Reading a nanobody interface on an AIG2-like protein

The surface this nanobody covers is a stretch of beta strands, rich in aromatic side chains and bordered by loops. It belongs to the target, an AIG2-like family protein from Thermoproteaceae. Every structure and outcome here comes from computer prediction, and none from measurement.

Target sequence: MYGLSYFYWFIYGTNLDLPAVLGKLVGLGYEIGRATYRGGLVHLEPLPDGSAAKRVYEDGVVQIFADLNKGALGVYAESYNLVNRGVADLSRALAELSAPEPPRAELHISFGFSGNDCRSEKLVLAGEDFVKTGLVLVSGKPQGGEGIYILITPAGDGRYITYIVIGGGWQYTISRLKRAGDLINSLLALFNCK

Starting nanobody: QVQLQESGGGLVQAGGSLRLSCAASGRGFFNLTMGWFRQAPGKEREFVAAIPPYPGDTKYVDSVKGRFTISRDNSKNTVYLEMNSLKPEDTAVYYCGARKSPSLSYLEPKYMAYWGQGTQVTVSS

The predicted pose of the binder on its target:
Amino acid sequence: MYGLSYFYWFIYGTNLDLPAVLGKLVGLGYEIGRATYRGGLVHLEPLPDGSAAKRVYEDGVVQIFADLNKGALGVYAESYNLVNRGVADLSRALAELSAPEPPRAELHISFGFSGNDCRSEKLVLAGEDFVKTGLVLVSGKPQGGEGIYILITPAGDGRYITYIVIGGGWQYTISRLKRAGDLINSLLALFNCK
Amino acid sequence: QVQLQESGGGLVQAGGSLRLSCAASGRGFFNLTMGWFRQAPGKEREFVAAIPPYPGDTKYVDSVKGRFTISRDNSKNTVYLEMNSLKPEDTAVYYCGARKSPSLSYLEPKYMAYWGQGTQVTVSS
């Protein structure tokens, strides 16, 4: 497994007091971009990597991105432990501002792996030879509702790229972050054939 | 790190079509947000289109929306820009840019980490 990343979005759908949030994140050890009010609107000059805030830990980096059009803040990290630390840090900052729990959250997980598809088969369609491999899984209504979307596509030479989207209310999404390892391991088992 | 190389530029008549390619070398292409940018003579480099590493929304500057399509092929480590209904104002050097962040926010050139060398597109009247 390689290139693992987690992106966890706090989605309010309304304007955010980004200068206030960044002020709290500084107190938690984050380097921040510059956020100001101009004519009643928030303007962000992000850090050079495009993030609104960044914190270096012993085992890697947590980045926080802003999507002001969606009233959203996203925690990005390349490990489970780091994304959970970033989610905790952002939650604490928001709690200190008396912000409500976001009405929606989205979790995006991606990684590459090498394996053998246990369900692969050959097909002939219109005289052309195909290999059926990879998968698409849908649970519930992940786009705009509550659910899970999983895409596993071949990347050549027995390699696959995985993309997982989990979306819903806060409790739905955060509980599935806690169990993300179990989901990933279950998917990898579908590609561990001899 | 990541190295990017554009191809597919050239001279085309107004109303014509071109397909640009950007081949990436190095590791981690599938985790990159990929973008196309352009620079006309005497102007600043500007954002044209972006595609995230995950399936989902693409983003375009308004002036190309409906005419240009960005796509990617992770098995070939390549991003494409299909340009249709080309206009003389589309004449520019087109650059491929990339960064690790999957966000489609803040797509100005200064927020990209990797750049190609560019390919010239010229649209004649």

Residues are numbered sequentially along each chain, not by an antibody scheme. All replacements are in the nanobody. Each mutant is compared with the parent sequence, the best design up to that point, which changes only when a mutant improves on it.

How is predicted binding affected by changing asparagine 31 to aspartate, serine 103 to leucine and serine 105 to aspartate? It falls sharply. In the parent, Asn31 in CDR1 hydrogen-bonds to the target's Ser110 and Gly3 backbone, while in CDR3, Ser103 touches target Phe65 and Ser105 grazes target Ala66. The mutant cannot be placed reliably, and no single replacement can be blamed.

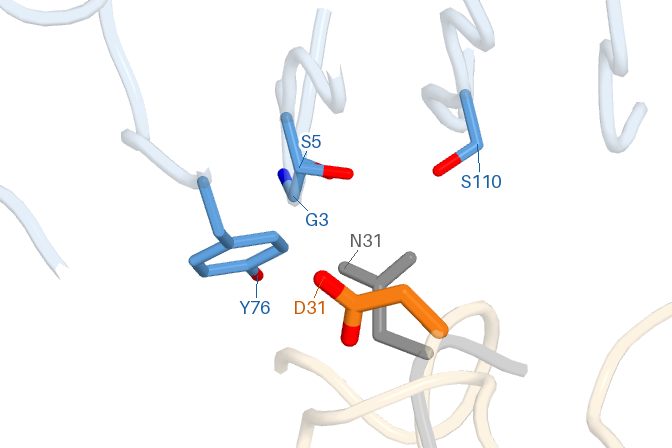
Asparagine 31 to aspartate near target Gly3 and Ser110, with the old side chain gray, the new one orange and target residues blue. The close-ups each come from a single predicted structure, whose polar contacts are dashed; the text counts only contacts that most of the models share.

Phenylalanine 30 to tyrosine with serine 101 to threonine: keep or toss? Toss; predicted binding is far weaker. Phe30 in CDR1 nestles among the target's Tyr2, Gly3, Phe111, Gly112 and Ile161, and Ser101 in CDR3 meets target Phe65. Either added group might crowd its site, but the mutant's position is too uncertain to tell.

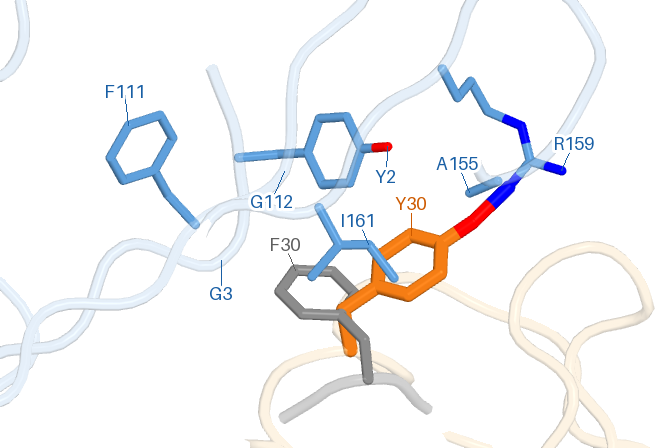
Phenylalanine 30 to tyrosine beside target Tyr2, Phe111 and Ile161.

Is phenylalanine 30 to leucine bad news for binding? Yes, modelled binding suffers. Leucine still reaches the target's Tyr2 and Ile161 but loses Gly3, Phe111 and Gly112. Being hydrophobic is apparently not enough, and a broad, flat ring seems to fill this site better.

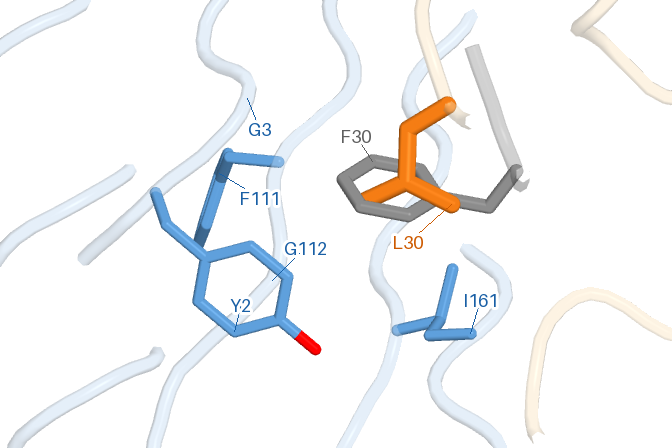
Phenylalanine 30 to leucine among target Tyr2, Gly3, Phe111, Gly112 and Ile161.

What does proline 55 to arginine do to predicted binding? It leaves it about the same, so the parent stays. This CDR2 position trades the target's Leu151 and Tyr163 for Tyr149. The nanobody shifts, gaining hydrogen bonds to target Tyr163 and Asp67 but losing CDR3 contacts with target Tyr76 and Pro46. Gains and losses may cancel.

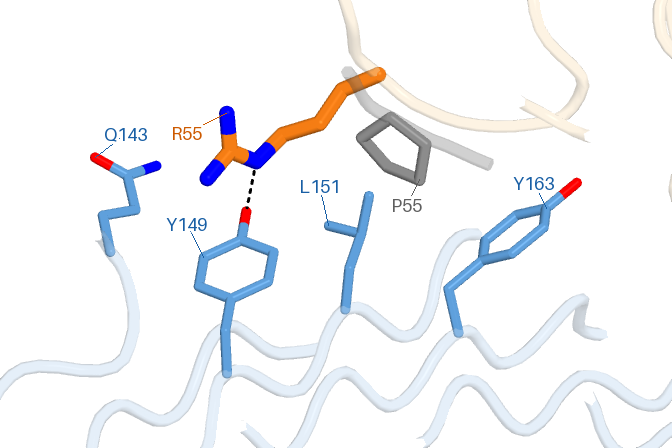
Proline 55 to arginine near target Tyr149, Leu151 and Tyr163.

Keep or toss asparagine 31 to alanine? Toss; computed binding worsens. A methyl group cannot make the amide's hydrogen bonds to the target's Gly3 and Ser110, and only brushes the latter. New polar links from CDR3 to target Asp67 and Glu45 apparently fail to compensate.

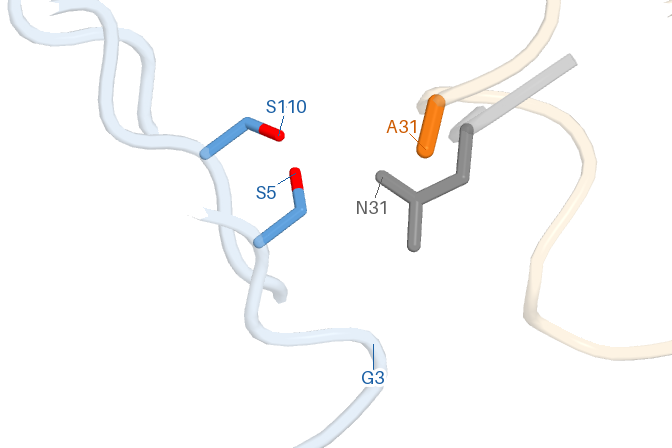
Asparagine 31 to alanine near target Gly3, Ser5 and Ser110.

Is it bad news to change phenylalanine 30 to serine and tyrosine 54 to methionine? Yes, predicted binding suffers badly. The Phe30 ring goes, as does the CDR2 ring resting on target Tyr163, and no dependable bound arrangement emerges. The leucine mutant makes position 30 a suspect, though the effects cannot be separated here.

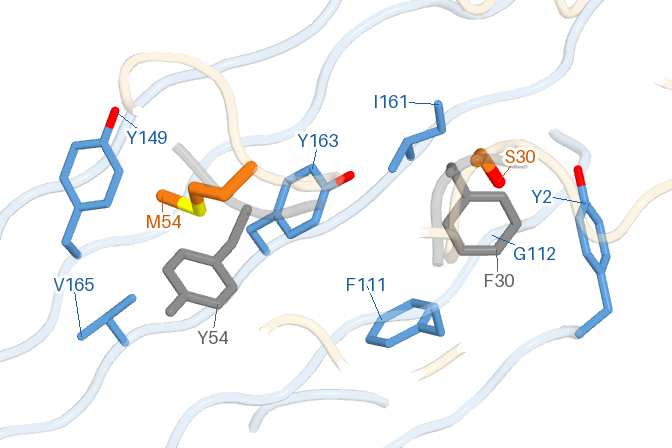
Phenylalanine 30 to serine and tyrosine 54 to methionine near target Phe111, Ile161 and Tyr163.

How does expected binding respond to arginine 99 to leucine plus tyrosine 111 to isoleucine? It goes down. In the parent's CDR3, Arg99 skims the target's Asp49 and Gly50, and Tyr111 lies against target Pro46 and Gly50. Losing either the charge or the ring could matter, but the mutant's placement is uncertain.

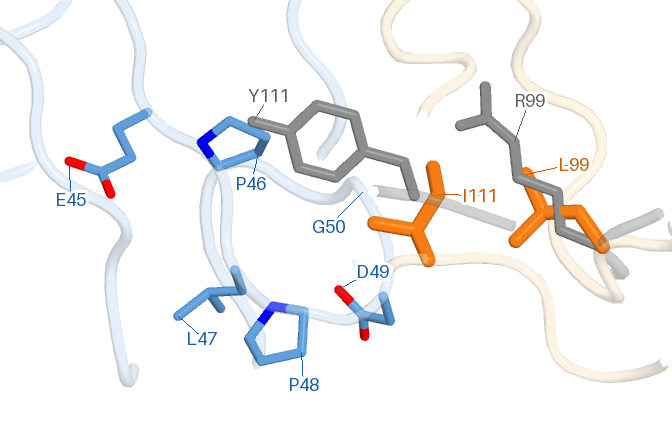
Arginine 99 to leucine and tyrosine 111 to isoleucine near target Pro46, Asp49 and Gly50.

Tyrosine 54 to glycine: keep or toss? Keep; predicted binding improves greatly, making this the parent sequence. Glycine hardly meets target Tyr163, where the ring used to rest, and the nanobody shifts. Its Phe30 backbone and framework Asn74 now hydrogen-bond to Tyr163, and Lys100 to target Gln63, while CDR3 loses some packing. The ring may have obstructed a better fit, so a contact is not necessarily an asset.

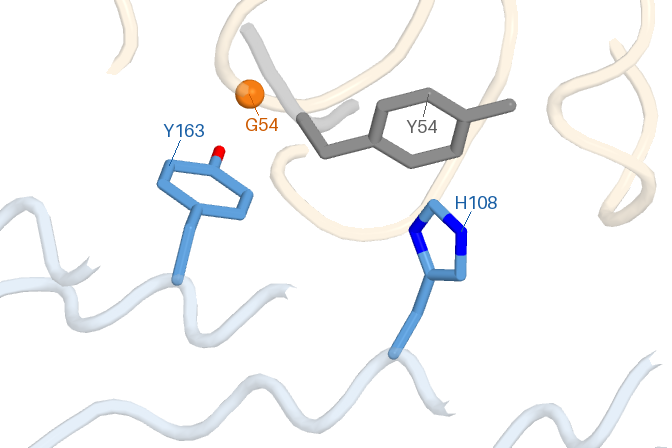
Tyrosine 54 to glycine near target His108 and Tyr163.

Does proline 55 to leucine spell trouble? Yes, modelled binding weakens. In the new parent, proline contacts the target's Tyr149, Leu151 and Tyr163. Leucine loses Tyr163, and the bond between the nanobody's Ser105 backbone and target Asn69 also goes. The compact proline may fit better, although arginine was tolerated in the earlier parent.

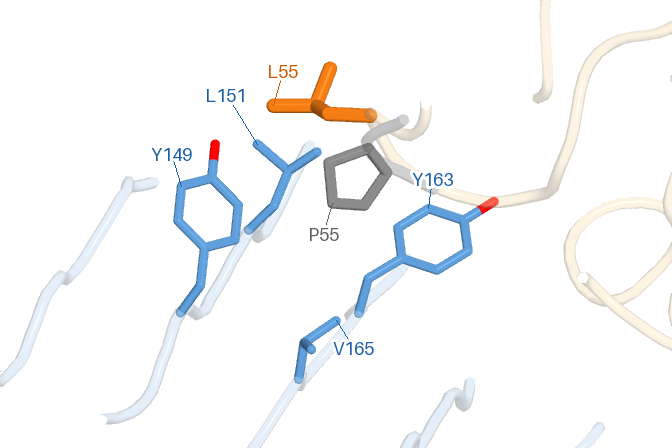
Proline 55 to leucine beside target Tyr149, Leu151 and Tyr163.

How is predicted binding affected by tyrosine 106 to valine? It goes down. This CDR3 tyrosine now lies against the target's Ala66 and Asp67, whereas valine makes no lasting contact. A short, nonpolar branch probably cannot engage this strand.

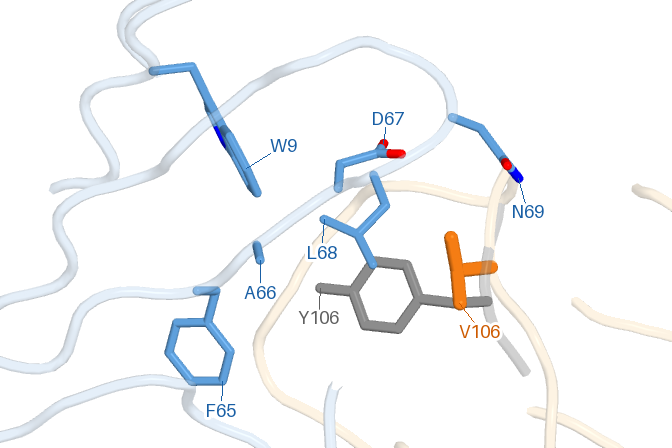
Tyrosine 106 to valine near target Ala66, Asp67 and Leu68.

Should asparagine 31 to leucine be kept or tossed? Tossed; computed binding worsens. Leucine touches the target's Gly3, Ser5 and Ser110 but cannot hydrogen-bond to them, and the nanobody's Lys100 loses its bond to target Gln63. Together with the alanine mutant, this suggests that the site needs polar groups as well as bulk.

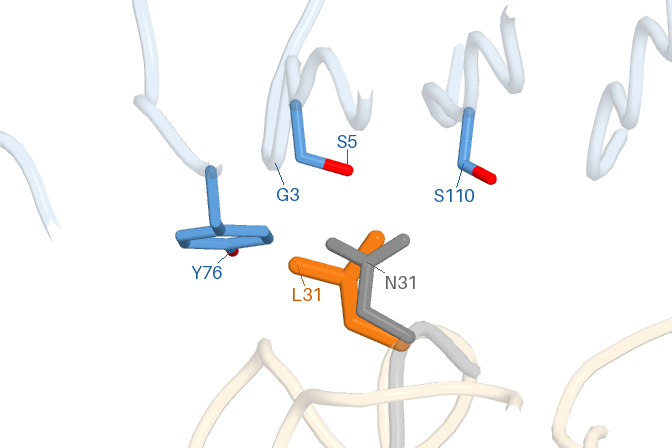
Asparagine 31 to leucine beside target Gly3, Ser5 and Ser110.

Is lysine 100 to arginine with serine 101 to alanine bad news? Yes, predicted binding suffers. Lys100 in CDR3 hydrogen-bonds to target Gln63, lies on Tyr76 and forms a salt bridge with Glu78. Arginine, though also positive, keeps only Tyr76. Alanine preserves serine's contacts with target Phe7 and Phe65, so arginine is the likelier, though unproven, cause.

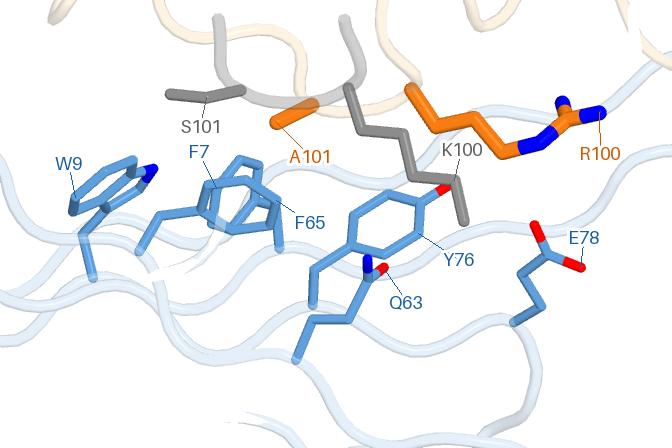
Lysine 100 to arginine and serine 101 to alanine near target Phe7, Gln63, Phe65, Tyr76 and Glu78.

What happens to modelled binding with lysine 110 to histidine? It goes down. Both side chains touch target Pro46 from CDR3, but only lysine hydrogen-bonds to the backbone of target Leu44. Histidine is shorter and mostly uncharged, which may explain the loss.

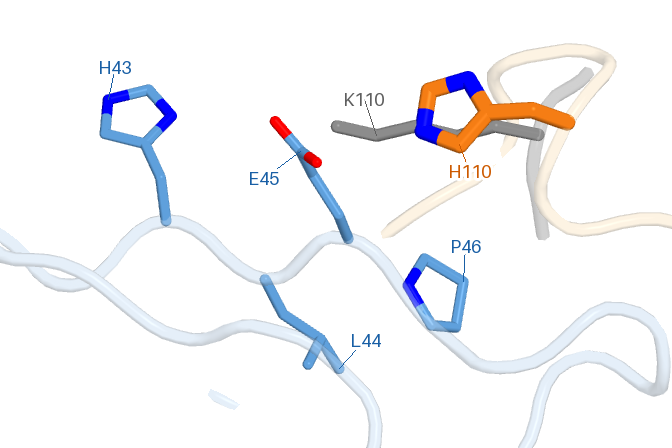
Lysine 110 to histidine beside target Leu44, Glu45 and Pro46.

Glycine 54 to tyrosine, proline 55 to leucine and lysine 110 to alanine: keep or toss? Toss; predicted binding is much worse. The restored ring rests on the target's Leu151 and Tyr163, and the hydrogen bonds from Phe30 and Asn74 to that tyrosine vanish. Leu55 misses target Leu151, and Ala110 loses hold of the target. This fits the idea of an obstructing ring, though each replacement may contribute.

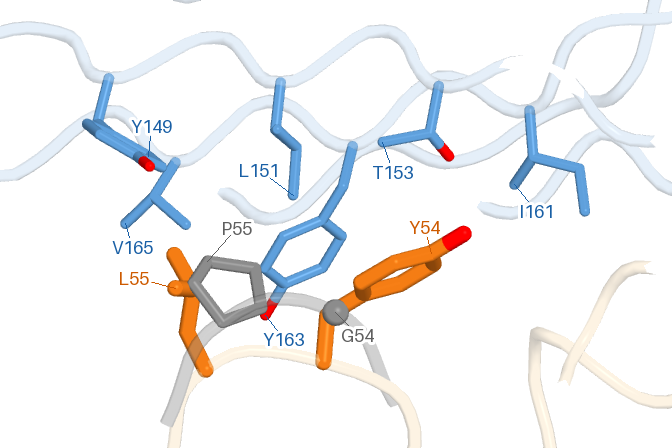
Glycine 54 to tyrosine and proline 55 to leucine near target Tyr149, Leu151 and Tyr163.

Are asparagine 31 to tyrosine, lysine 100 to isoleucine and methionine 112 to phenylalanine bad news together? Yes, expected binding drops steeply. Tyr31 trades asparagine's hydrogen bonds for one to target Glu78. Ile100 meets the target's Phe7, Phe65 and Tyr76 but gives up lysine's polar links. In CDR3, Phe112 loses methionine's faint contact with target Pro48. Added hydrophobic contact seems a poor exchange for the original bonds.

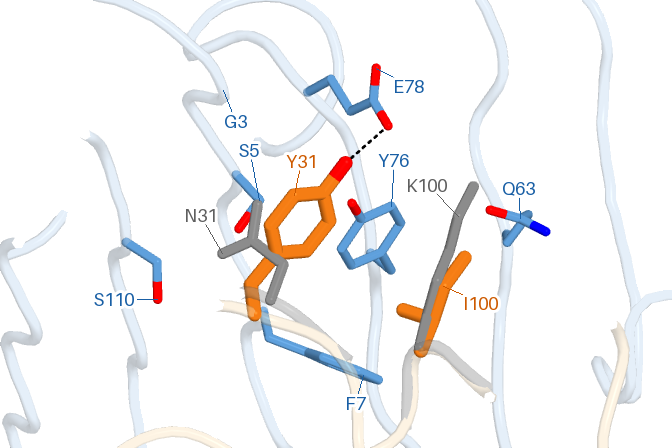
Asparagine 31 to tyrosine and lysine 100 to isoleucine near target Ser5, Phe7, Tyr76 and Glu78.

How is predicted binding affected by phenylalanine 30 to alanine with proline 102 to methionine? It falls sharply. Alanine removes the ring lying against the target's Phe111 and Ile161, and methionine replaces a rigid CDR3 proline on target Phe7. An emptied site or a looser loop could be responsible, but no trustworthy complex emerges to decide.

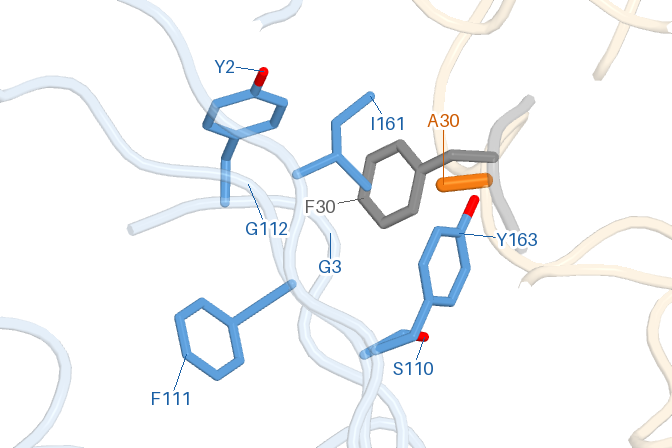
Phenylalanine 30 to alanine, laid onto the parent's pose, near target Tyr2, Phe111 and Ile161.

Keep or toss tyrosine 106 to asparagine with tyrosine 111 to phenylalanine? Keep; computed binding improves, and both enter the parent sequence. Asn106 replaces ring packing with a hydrogen bond to the backbone of target Ala66, which a valine side chain cannot make. Phe111 keeps target Pro46 and adds Leu44, a nonpolar patch that plausibly suits a ring without a hydroxyl. Neither replacement is tested alone.

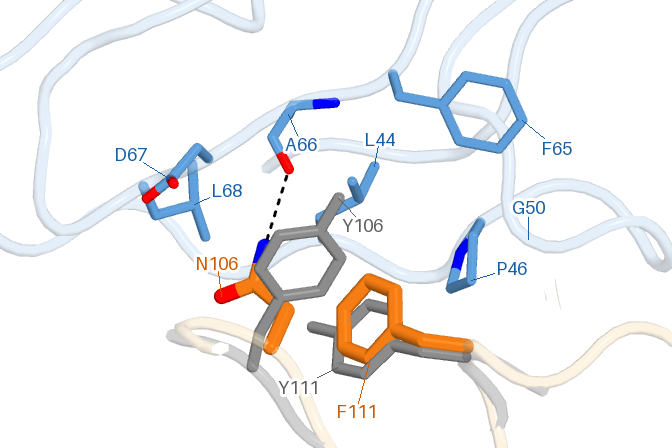
Tyrosine 106 to asparagine and tyrosine 111 to phenylalanine near target Leu44, Pro46 and Ala66.

Is it bad news to change proline 52 to threonine, aspartate 57 to glutamate and serine 101 to alanine? No, good news: predicted binding rises, and all are kept. Positions 52 and 57 in CDR2 make no persistent target contact before or after. Ala101 meets the target's Phe7 and Trp9 as well as Phe65, a fitting setting for a methyl group. The nanobody's Asn31 switches its hydrogen bonds to target Ser5 and Tyr76. Alanine may be helping, but the CDR2 replacements could act through loop shape.

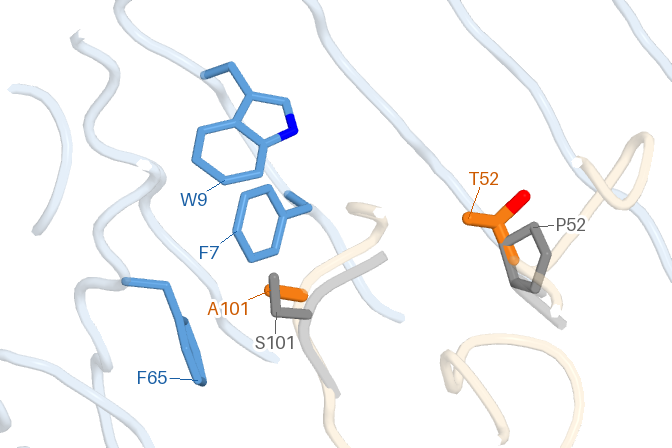
Proline 52 to threonine and serine 101 to alanine, with target Phe7, Trp9 and Phe65.

This last mutant is the best overall, with a confidently modelled interface and predicted binding far better than at the start. It carries Thr52, Gly54, Glu57, Ala101, Asn106 and Phe111.

Final nanobody: QVQLQESGGGLVQAGGSLRLSCAASGRGFFNLTMGWFRQAPGKEREFVAAITPGPGETKYVDSVKGRFTISRDNSKNTVYLEMNSLKPEDTAVYYCGARKAPSLSNLEPKFMAYWGQGTQVTVSS

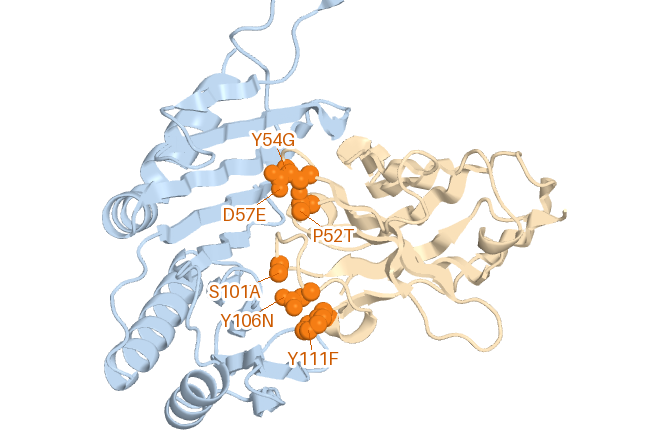
The final complex, with the target pale blue, the nanobody pale orange and side chains that differ from the start as orange spheres.

For this target, the predictions favor phenylalanine at nanobody position 30, against target Phe111 and Ile161, and a hydrogen-bonding asparagine at 31. In CDR2 they favor glycine at 54, which gives the clearest gain from a single replacement, and retain proline at 55 by target Tyr149. In CDR3 they favor lysines at 100 and 110, bonding to target Gln63 and the Leu44 backbone respectively. With support only from combined replacements, they also favor compact Ala101 and Pro102 against target Phe7 and Trp9, a polar amide at 106, and phenylalanine at 111 over target Leu44 and Pro46.

The predictions argue against a smaller side chain at 30, a nonpolar one at 31, tyrosine at 54, leucine at 55, valine at 106, and giving up either lysine, even for a seemingly similar residue.